Biochemist: Which surface of the target, a plasmid stabilization protein from Bacteroidia, does our antibody Fv cover?

Structural biologist: A helical face that mixes acidic side chains with aromatic and aliphatic patches, plus the neighbouring N-terminal strand. Every structure and binding change we discuss is a computed prediction, not an observation.

Biochemist: The target reads: MSYPVRYSTRAYTEYEEILEYVFENFGANVAAKIDRYFEEMIDHIAVNPYLYPYSNKKKNLRRCVISSQTTLYYRFNGEYVELASFRGNRMNPETLSL

The starting Fv reads: VH: QVQLVESGPALVKPTQTLTLTCSFSGFSLERSIYVDSWIRQPPGKALEWLALIFLDDFKVYSSSLKTRLTISKDTSKSQVVLTMTNMDPVDTATYYCARRLRRFGPGGRALGLWGRGTLVTVSS VL: QPVLTQPPSASGTPGQRVTISCSGSSSNIGSSGVSWYQQVPGTAPKLLIYGNSNRPSGVPDRFSGSKSATSASLAISGLQSEDEADYYCAAREGPGTYETVFGGGTKLTVL

Predicted starting complex, target first:
């Protein structure tokens, strides 16, 4: 079936910030479509958490390029999926502190 | 203050079509009109979700009622409209429109703003 | 038959802590932020908890929420007479869906 999904505080905030940016710069219709697409991709991960490769195996961190502009980092412990961060693909990788 | 007001109350005969309008007013209308839902509650019974509409006109209906429901919006009038065909006495309920609390993100499906409800009675 | 199961009633005395449960599945509760609504008879529902444990502005911190993979819980500490109401949990029906499912409701009586 699907595994439970939990949002870290950081992932909660970053999801909203990305969609607010899209709303302000590209309008409500684009933002609504991207919001639905993010949820669809999260559901895909919840069904198959092993689908995407590790970005950092030591930290149990996996990386899903959701779109050309956004990457989702998550962990899976065999019981649930933890969404760790949503990052814009143009963000400085050195600020990634997960 | 943002307000949602349902049209009605309504008295409808069996087999007739119900049309309900949810009207919006207030400061946050232009910043929050992306997902609006209709919910009903028969007297003394639980809440039942009916339909929603996204800002880009994407629509979702209750799977058990989808053949009877149509939702639409008119942004120029700040309105969302629900139509329900072939009304039956079991459809007697208070009907609410509601809007999601957050525009985006986790918990965004939560209905933070509700109209006061409108009684729809279906009787012969 | 609601997809989410709640006890039909609960009770407590002022000052006590009361917990209301909401039982579902990994596909609805597990995959969704859970919300809780308070409905005073004759009024519209009011959002108490969203995203499992977050309170909207104006909701006292004596209301708290939590969830596991298949169930959710609303706790009310420091129970007050005005807390007497019906309480509903809600989640999405399942992954890939936008349909909301409500629990059957719990009537809380304050003794």
């Amino acid at each position: 079936m699907s595994y439970p999904v939990r949002y870290s505080t950081r992932a909660y905030t970053e999801y909203e910030e990305i969609l607010e940016y899209v709303f302000e710069n590209f309008g409500a219709n684009v933002a609504a479509k991207i919001d639905r697409y993010f949820e669809e991709m999260i559901d895909h991960i919840a069904v198959n958490p092993y689908l995407y490769p590790y970005s950092n195996k030591k930290k149990n961190l996996r990386r899903c390029v959701i779109s050309s502009q956004t990457t989702l980092y998550y962990r899976f412990n065999g019981e649930y999926v933890e969404l760790a961060s949503f990052r814009g693909n143009r963000m400085n990788p050195e600020t990634l502190s997960l | 203050q943002v307000q949602l007001v349902e049209s009605g109350p309504a008295l409808v005969k069996p087999t007739q079509t119900l049309t309900l309008t949810c009207s919006f007013s207030g400061f946050s209308l232009e910043r929050s009109i992306y997902v609006d839902s209709w919910i009903r509650q028969p007297p003394g019974k639980a809440l039942e979700w009916l339909a929603l509409i996204f800002l880009d006109d994407f629509k979702v209906y209750s799977s058990s009622l989808k053949t009877r429901l149509t939702i639409s919006k008119d942004t120029s009038k700040s309105q969302v409209v629900l139509t329900m065909t072939n009304m039956d006495p079991v459809d007697t309920a208070t009907y609410y429109c509601a809007r999601r609390l957050r525009r985006f993100g986790p918990g965004g499906r939560a209905l933070g703003l509700w109209g006061r409800g409108t009684l729809v009675t279906v009787s012969s | 038959q609601p997809v989410l199961t709640q006890p039909p009633s609960a009770s407590g005395t002022p000052g006590q802590r009361v917990t209301i449960s909401c039982s579902g599945s990994s596909s609805n509760i597990g995959s969704s932020g859970v919300s809780w609504y308070q409905q005073v008879p004759g009024t519209a529902p009011k959002l108490l908890i969203y995203g499992n444990s977050n309170r909207p502005s104006g909701v006292p911190d004596r209301f708290s929420g939590s969830k596991s993979a298949t169930s959710a819980s609303l706790a009310i500490s420091g129970l007050q007479s005005e807390d007497e109401a019906d309480y509903y949990c809600a989640a999405r029906e399942g992954p890939g869906t936008y349909e909301t499912v409500f629990g059957g409701g719990t009537k809380l009586t304050v003794l």

Numbering is sequential along each chain. H: and L: mark the heavy and light chains, and target residues have no prefix. In the first trial, is H:P106W a tighter or a looser binder than the start?

Structural biologist: Neither; predicted affinity is about the same. In CDR-H3, the proline rests against Y7, Y12 and Y15. Tryptophan keeps only Y7, and H:R100 loses its salt bridge to D35. The large ring may compensate, but the contacts don't show how. The start remains the incumbent, our best design so far.

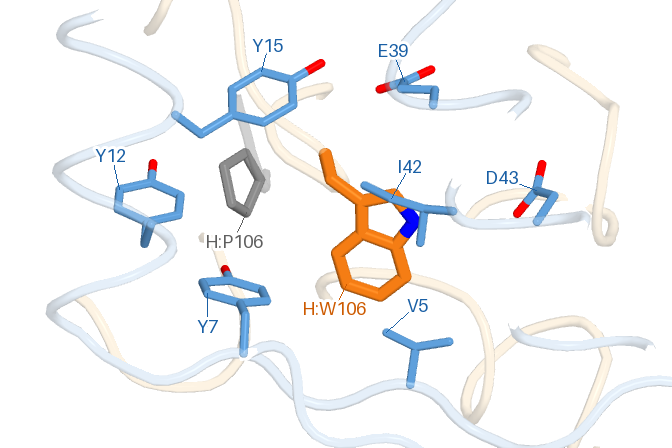
H:P106W near Y7, Y12 and Y15, with the old side chain gray, the new one orange and target residues blue. Each close-up shows one of several predicted models, with close polar atoms joined by dashes; a bond that most other predictions lack is treated as absent in the text.

Biochemist: Does H:F58Y + H:G107K + L:Y98R weaken or strengthen the association?

Structural biologist: It strengthens it greatly in the prediction, and becomes the incumbent. H:Y58 lies against R36, as the phenylalanine did. H:K107 reaches Y12, where glycine had no lasting contact. L:R98 keeps the tyrosine's contact with R36 and hydrogen bond to its backbone, and adds a salt bridge to E39, despite the nearby positive charge of R36. Meanwhile H:R102 and H:R103 trade acidic partners. Extra positive charge plausibly suits this acidic face, but no single swap can take the credit.

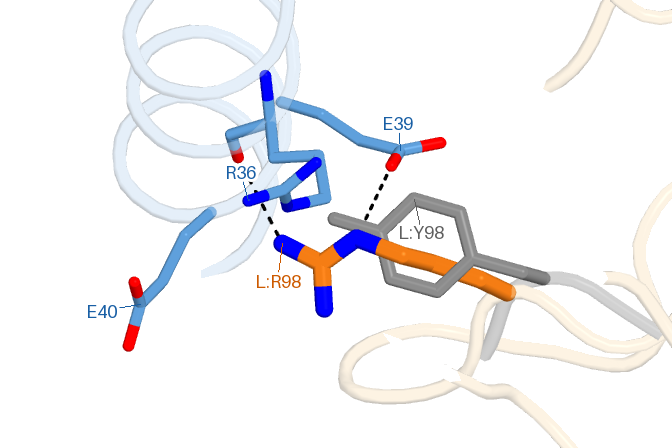
L:Y98R beside R36, E39 and E40.

Biochemist: Does H:D56W + L:S27H + L:R98E improve or worsen binding?

Structural biologist: It worsens predicted binding sharply, leaving no reliable docking arrangement. In the incumbent, H:D56 pairs with R36 and touches N29 and K33, while L:S27 only grazes S2. The swaps remove the charge pairings with R36 and E39 and could put a glutamate beside E39, so I suspect electrostatics.

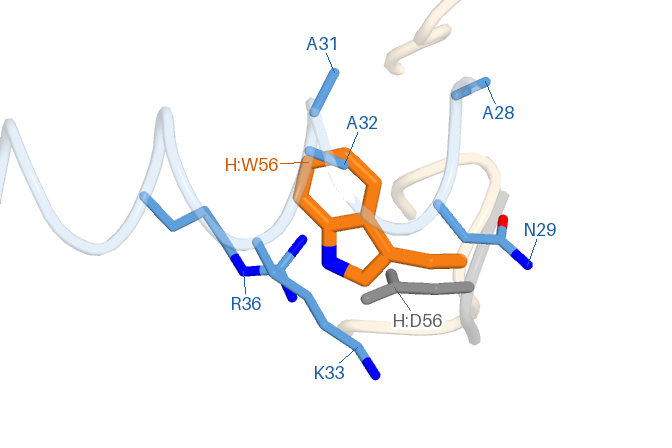
H:D56W near N29, K33 and R36, with the variant laid onto the earlier pose.

Biochemist: Relative to the incumbent, is H:P106L tighter or looser?

Structural biologist: Far looser, as modelled, with no trustworthy placement. The proline sat against Y7 and Y12. Perhaps a ring suits these tyrosines better than a branched chain. Tryptophan was tolerated, albeit in the starting design, so proline's rigidity is unlikely to be the whole explanation.

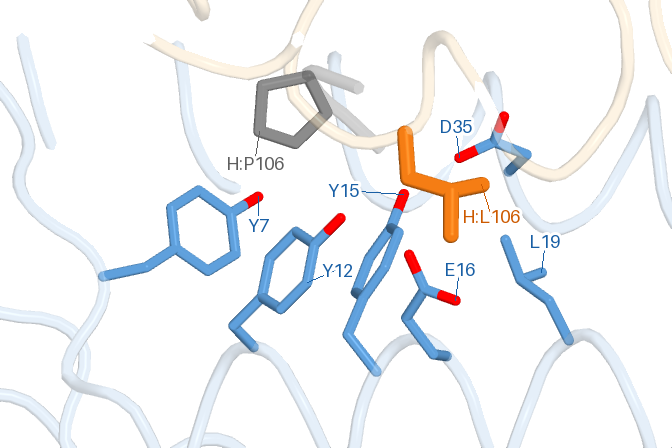
H:P106L among Y7, Y12 and Y15.

Biochemist: Does L:T97S weaken or strengthen the association?

Structural biologist: Neither, by the prediction. This CDR-L3 position makes no persistent contact as threonine or serine, so the methyl group probably matters little. A hydrogen bond appears between L:S27 and S2, without clear benefit. The incumbent stays.

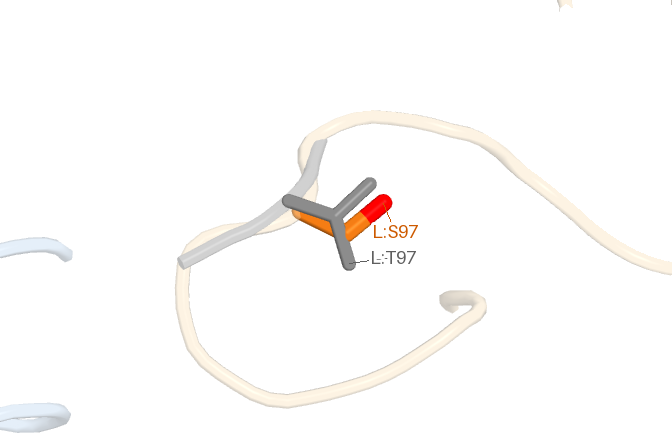
L:T97S, with no target residue close enough to draw.

Biochemist: Can you tell me whether H:P106L + L:G30R + L:R92F improves or worsens binding?

Structural biologist: It is expected to worsen it greatly, and the complex becomes uncertain. In the incumbent, L:G30 in CDR-L1 hydrogen-bonds backbone to backbone with V5, and L:R92 in CDR-L3 forms salt bridges with E39 and D43, which phenylalanine cannot. But H:P106L was very damaging alone, so we can't judge the other swaps.

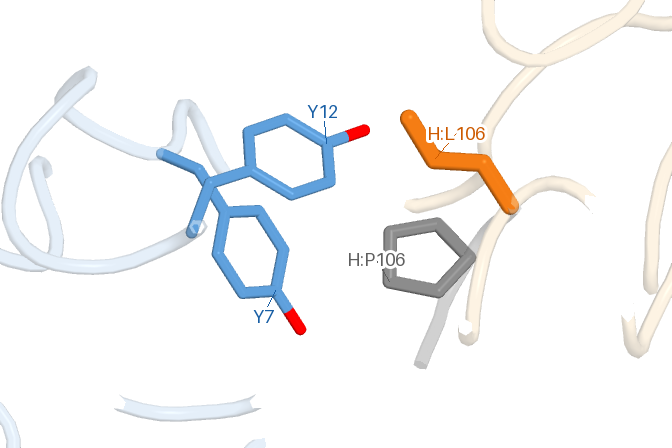
H:P106L near Y7 and Y12, with the variant laid onto the earlier pose.

Biochemist: Is H:P106S + L:S31Q + L:R92H a tighter or a looser binder?

Structural biologist: Much looser in the model, with no dependable binding mode. Serine offers Y7 and Y12 little nonpolar surface, and histidine, shorter and mostly neutral, is a poor substitute for arginine at E39 and D43. L:S31 only brushed V5. Any of these swaps could contribute.

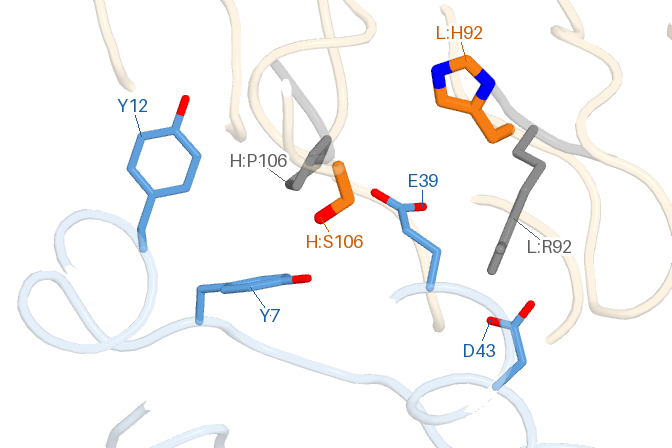
H:P106S + L:R92H with Y7, Y12, E39 and D43.

Biochemist: Does H:D56L weaken or strengthen the association?

Structural biologist: It weakens the computed association severely, and no convincing complex emerges. This isolates the CDR-H2 aspartate that sits by K33 and pairs with R36. Leucine is similar in size but uncharged, which suggests that this basic patch needs the carboxylate. That also fits the earlier trial containing H:D56W.

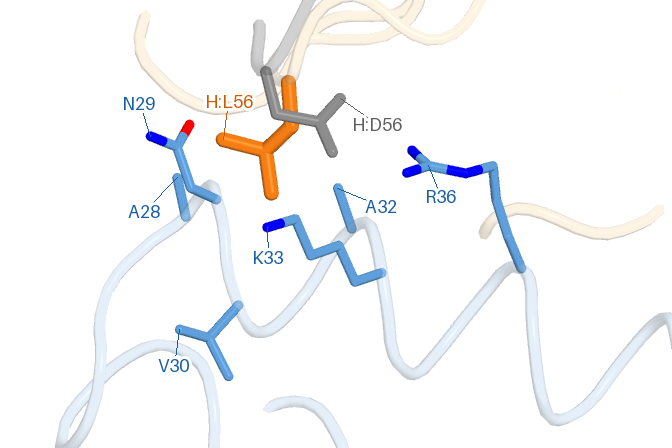
H:D56L near N29, K33 and R36, with the variant laid onto the earlier pose.

Biochemist: Does H:F104N + H:P106W + L:P95S improve or worsen binding?

Structural biologist: It worsens it greatly in the prediction, leaving the docking unresolved. H:F104 in CDR-H3 nestled among Y15, L19, E20, A31 and D35, and L:P95 leaned on D43. Both become smaller or more polar, probably sacrificing nonpolar packing. H:P106W was neutral earlier, but in another background, so I can't clear it.

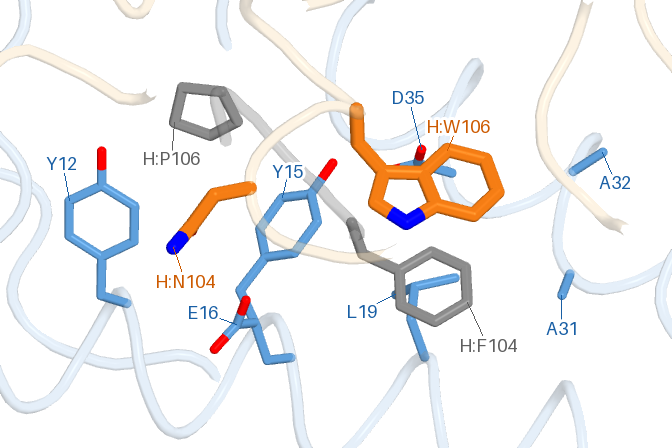
H:P106W + H:F104N near Y12, Y15, L19 and D35, with the variant laid onto the earlier pose.

Biochemist: Is L:G30K + L:R92Q + L:R98P tighter or looser than the incumbent?

Structural biologist: Far looser, as predicted, and its position on the target is unclear. The CDR-L3 arginines that paired with E39 and D43 are gone, proline may distort that loop, and lysine replaces the glycine bonded to V5. Their separate costs are unknown.

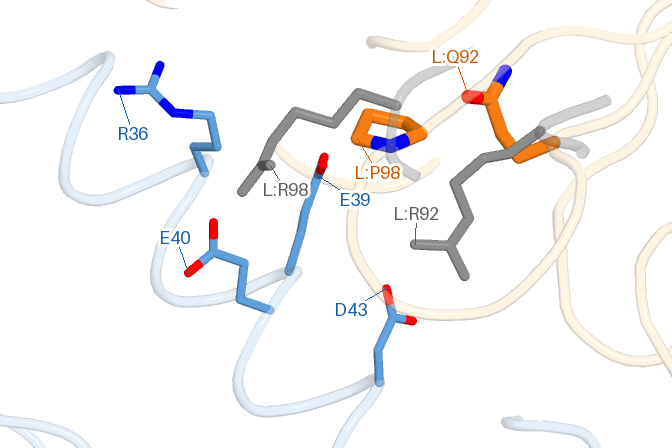
L:R98P + L:R92Q near R36, E39, E40 and D43.

Biochemist: Does L:G30A weaken or strengthen the association?

Structural biologist: It weakens it in the model. Alanine touches P4, but the backbone hydrogen bond to V5 disappears, and L:S26 and L:A69 come away from P4. L:R98 gains a salt bridge to D43 while losing its bond to the R36 backbone. Even a methyl group seems to disturb the close approach to the strand.

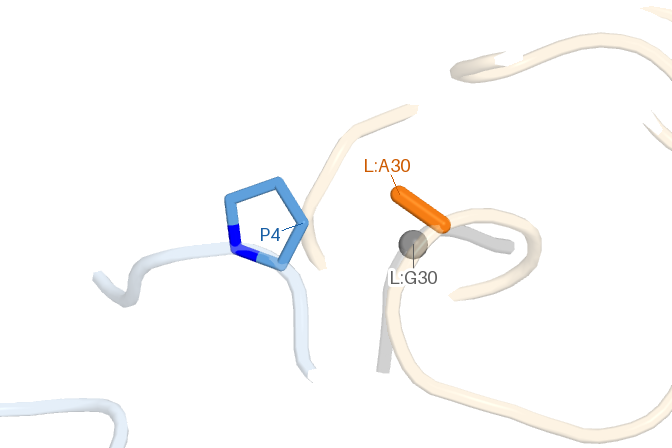
L:G30A beside P4.

Biochemist: Does L:G30M improve or worsen binding?

Structural biologist: It worsens predicted binding. Methionine also meets P4 and forfeits the V5 bond. L:S31 picks up a hydrogen bond to the V5 backbone, but L:S26 loses its bond to S2, and heavy-chain contacts with N29 and D35 go. Since small and long side chains both hurt, glycine probably provides the necessary room or backbone shape.

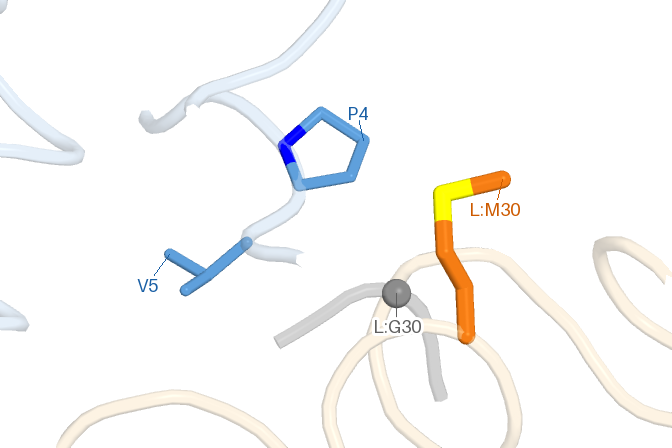
L:G30M beside P4 and V5.

Biochemist: Is H:L55A a tighter or a looser binder?

Structural biologist: Tighter, by the prediction, and it becomes the incumbent. Leucine only skimmed A28 and N29, whereas alanine settles against A28. H:I33 gains contact with A31, H:F54 with A32, and the H:D56 backbone hydrogen-bonds to N29. The smaller side chain seems to let CDR-H2 sit closer to the helix, outweighing the loss of H:R102's contacts with E20 and F23 and H:F104's with Y15.

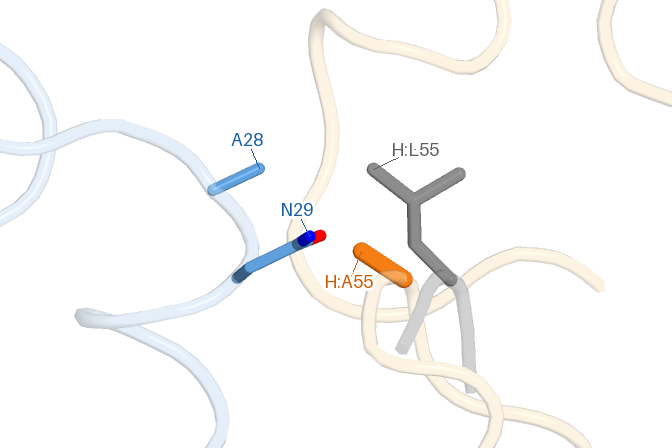
H:L55A beside A28 and N29.

Biochemist: Does H:F54Y + H:F104D + L:N52G weaken or strengthen the association?

Structural biologist: It weakens it greatly in the model, and the Fv repositions. H:Y54 retains A32 and R36 and adds a hydrogen bond to E39, while L:G52 gives up a faint contact with Y12. H:D104 leaves the phenylalanine's site on L19, E20 and F23, and only grazes Y7, Y12 and E16. A carboxylate probably suits that hydrophobic, acid-edged patch poorly, though this swap isn't isolated. New polar contacts elsewhere don't make up the loss.

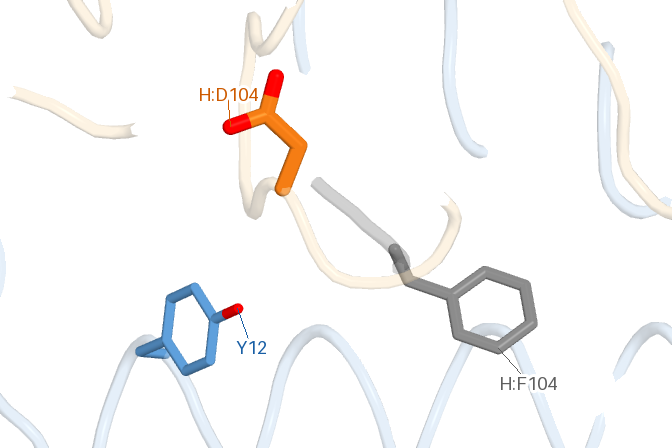
H:F104D near Y12, with the old binder laid onto the new pose.

Biochemist: Does H:F54W + H:D56N + H:R103Y improve or worsen binding?

Structural biologist: It worsens predicted binding substantially, and the Fv sits differently. H:W54 and H:N56 make no lasting contact, where their predecessors engaged N29, A32, K33 and R36. H:Y103 merely brushes E16 and L19, where arginine formed a salt bridge with E16. Lost charge pairing is a plausible cause, as is tryptophan's bulk.

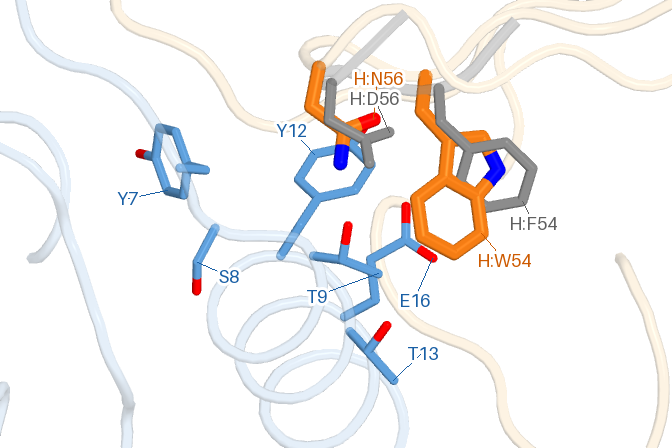
H:D56N + H:F54W near Y7, T9, Y12 and E16, with the old binder laid onto the new pose.

Biochemist: Which design is best overall?

Structural biologist: The one carrying H:L55A + H:F58Y + H:G107K + L:Y98R. It is predicted to bind far better than the start, with a confidently modelled interface.

Its sequence is: VH: QVQLVESGPALVKPTQTLTLTCSFSGFSLERSIYVDSWIRQPPGKALEWLALIFADDYKVYSSSLKTRLTISKDTSKSQVVLTMTNMDPVDTATYYCARRLRRFGPKGRALGLWGRGTLVTVSS VL: QPVLTQPPSASGTPGQRVTISCSGSSSNIGSSGVSWYQQVPGTAPKLLIYGNSNRPSGVPDRFSGSKSATSASLAISGLQSEDEADYYCAAREGPGTRETVFGGGTKLTVL

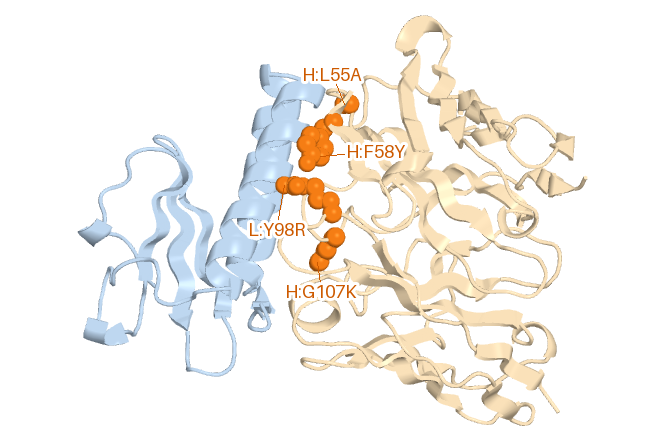
The whole final complex, with the target pale blue, the binder pale orange and side chains that differ from the start as orange spheres.

Biochemist: So what does this target want from a binder?

Structural biologist: The predictions favor matched charges around close nonpolar packing. That means arginines at H:103, H:109, L:92 and L:98 facing E16, D35, E39 and D43, and aspartate at H:56 for R36. They favor aromatics at H:54 and H:58 against R36, H:I33 between the helices, H:F104 on L19 and F23, and H:P106 among the tyrosines with H:K107 at Y12. Where the backbones approach, smaller is preferred: alanine at H:55 and glycine at L:30.

The clearest things to avoid, each tried alone, are leucine at H:56 or H:106 and a side chain at L:30. Making H:104 polar or removing the interface arginines also looks costly, though that evidence comes only from combined swaps.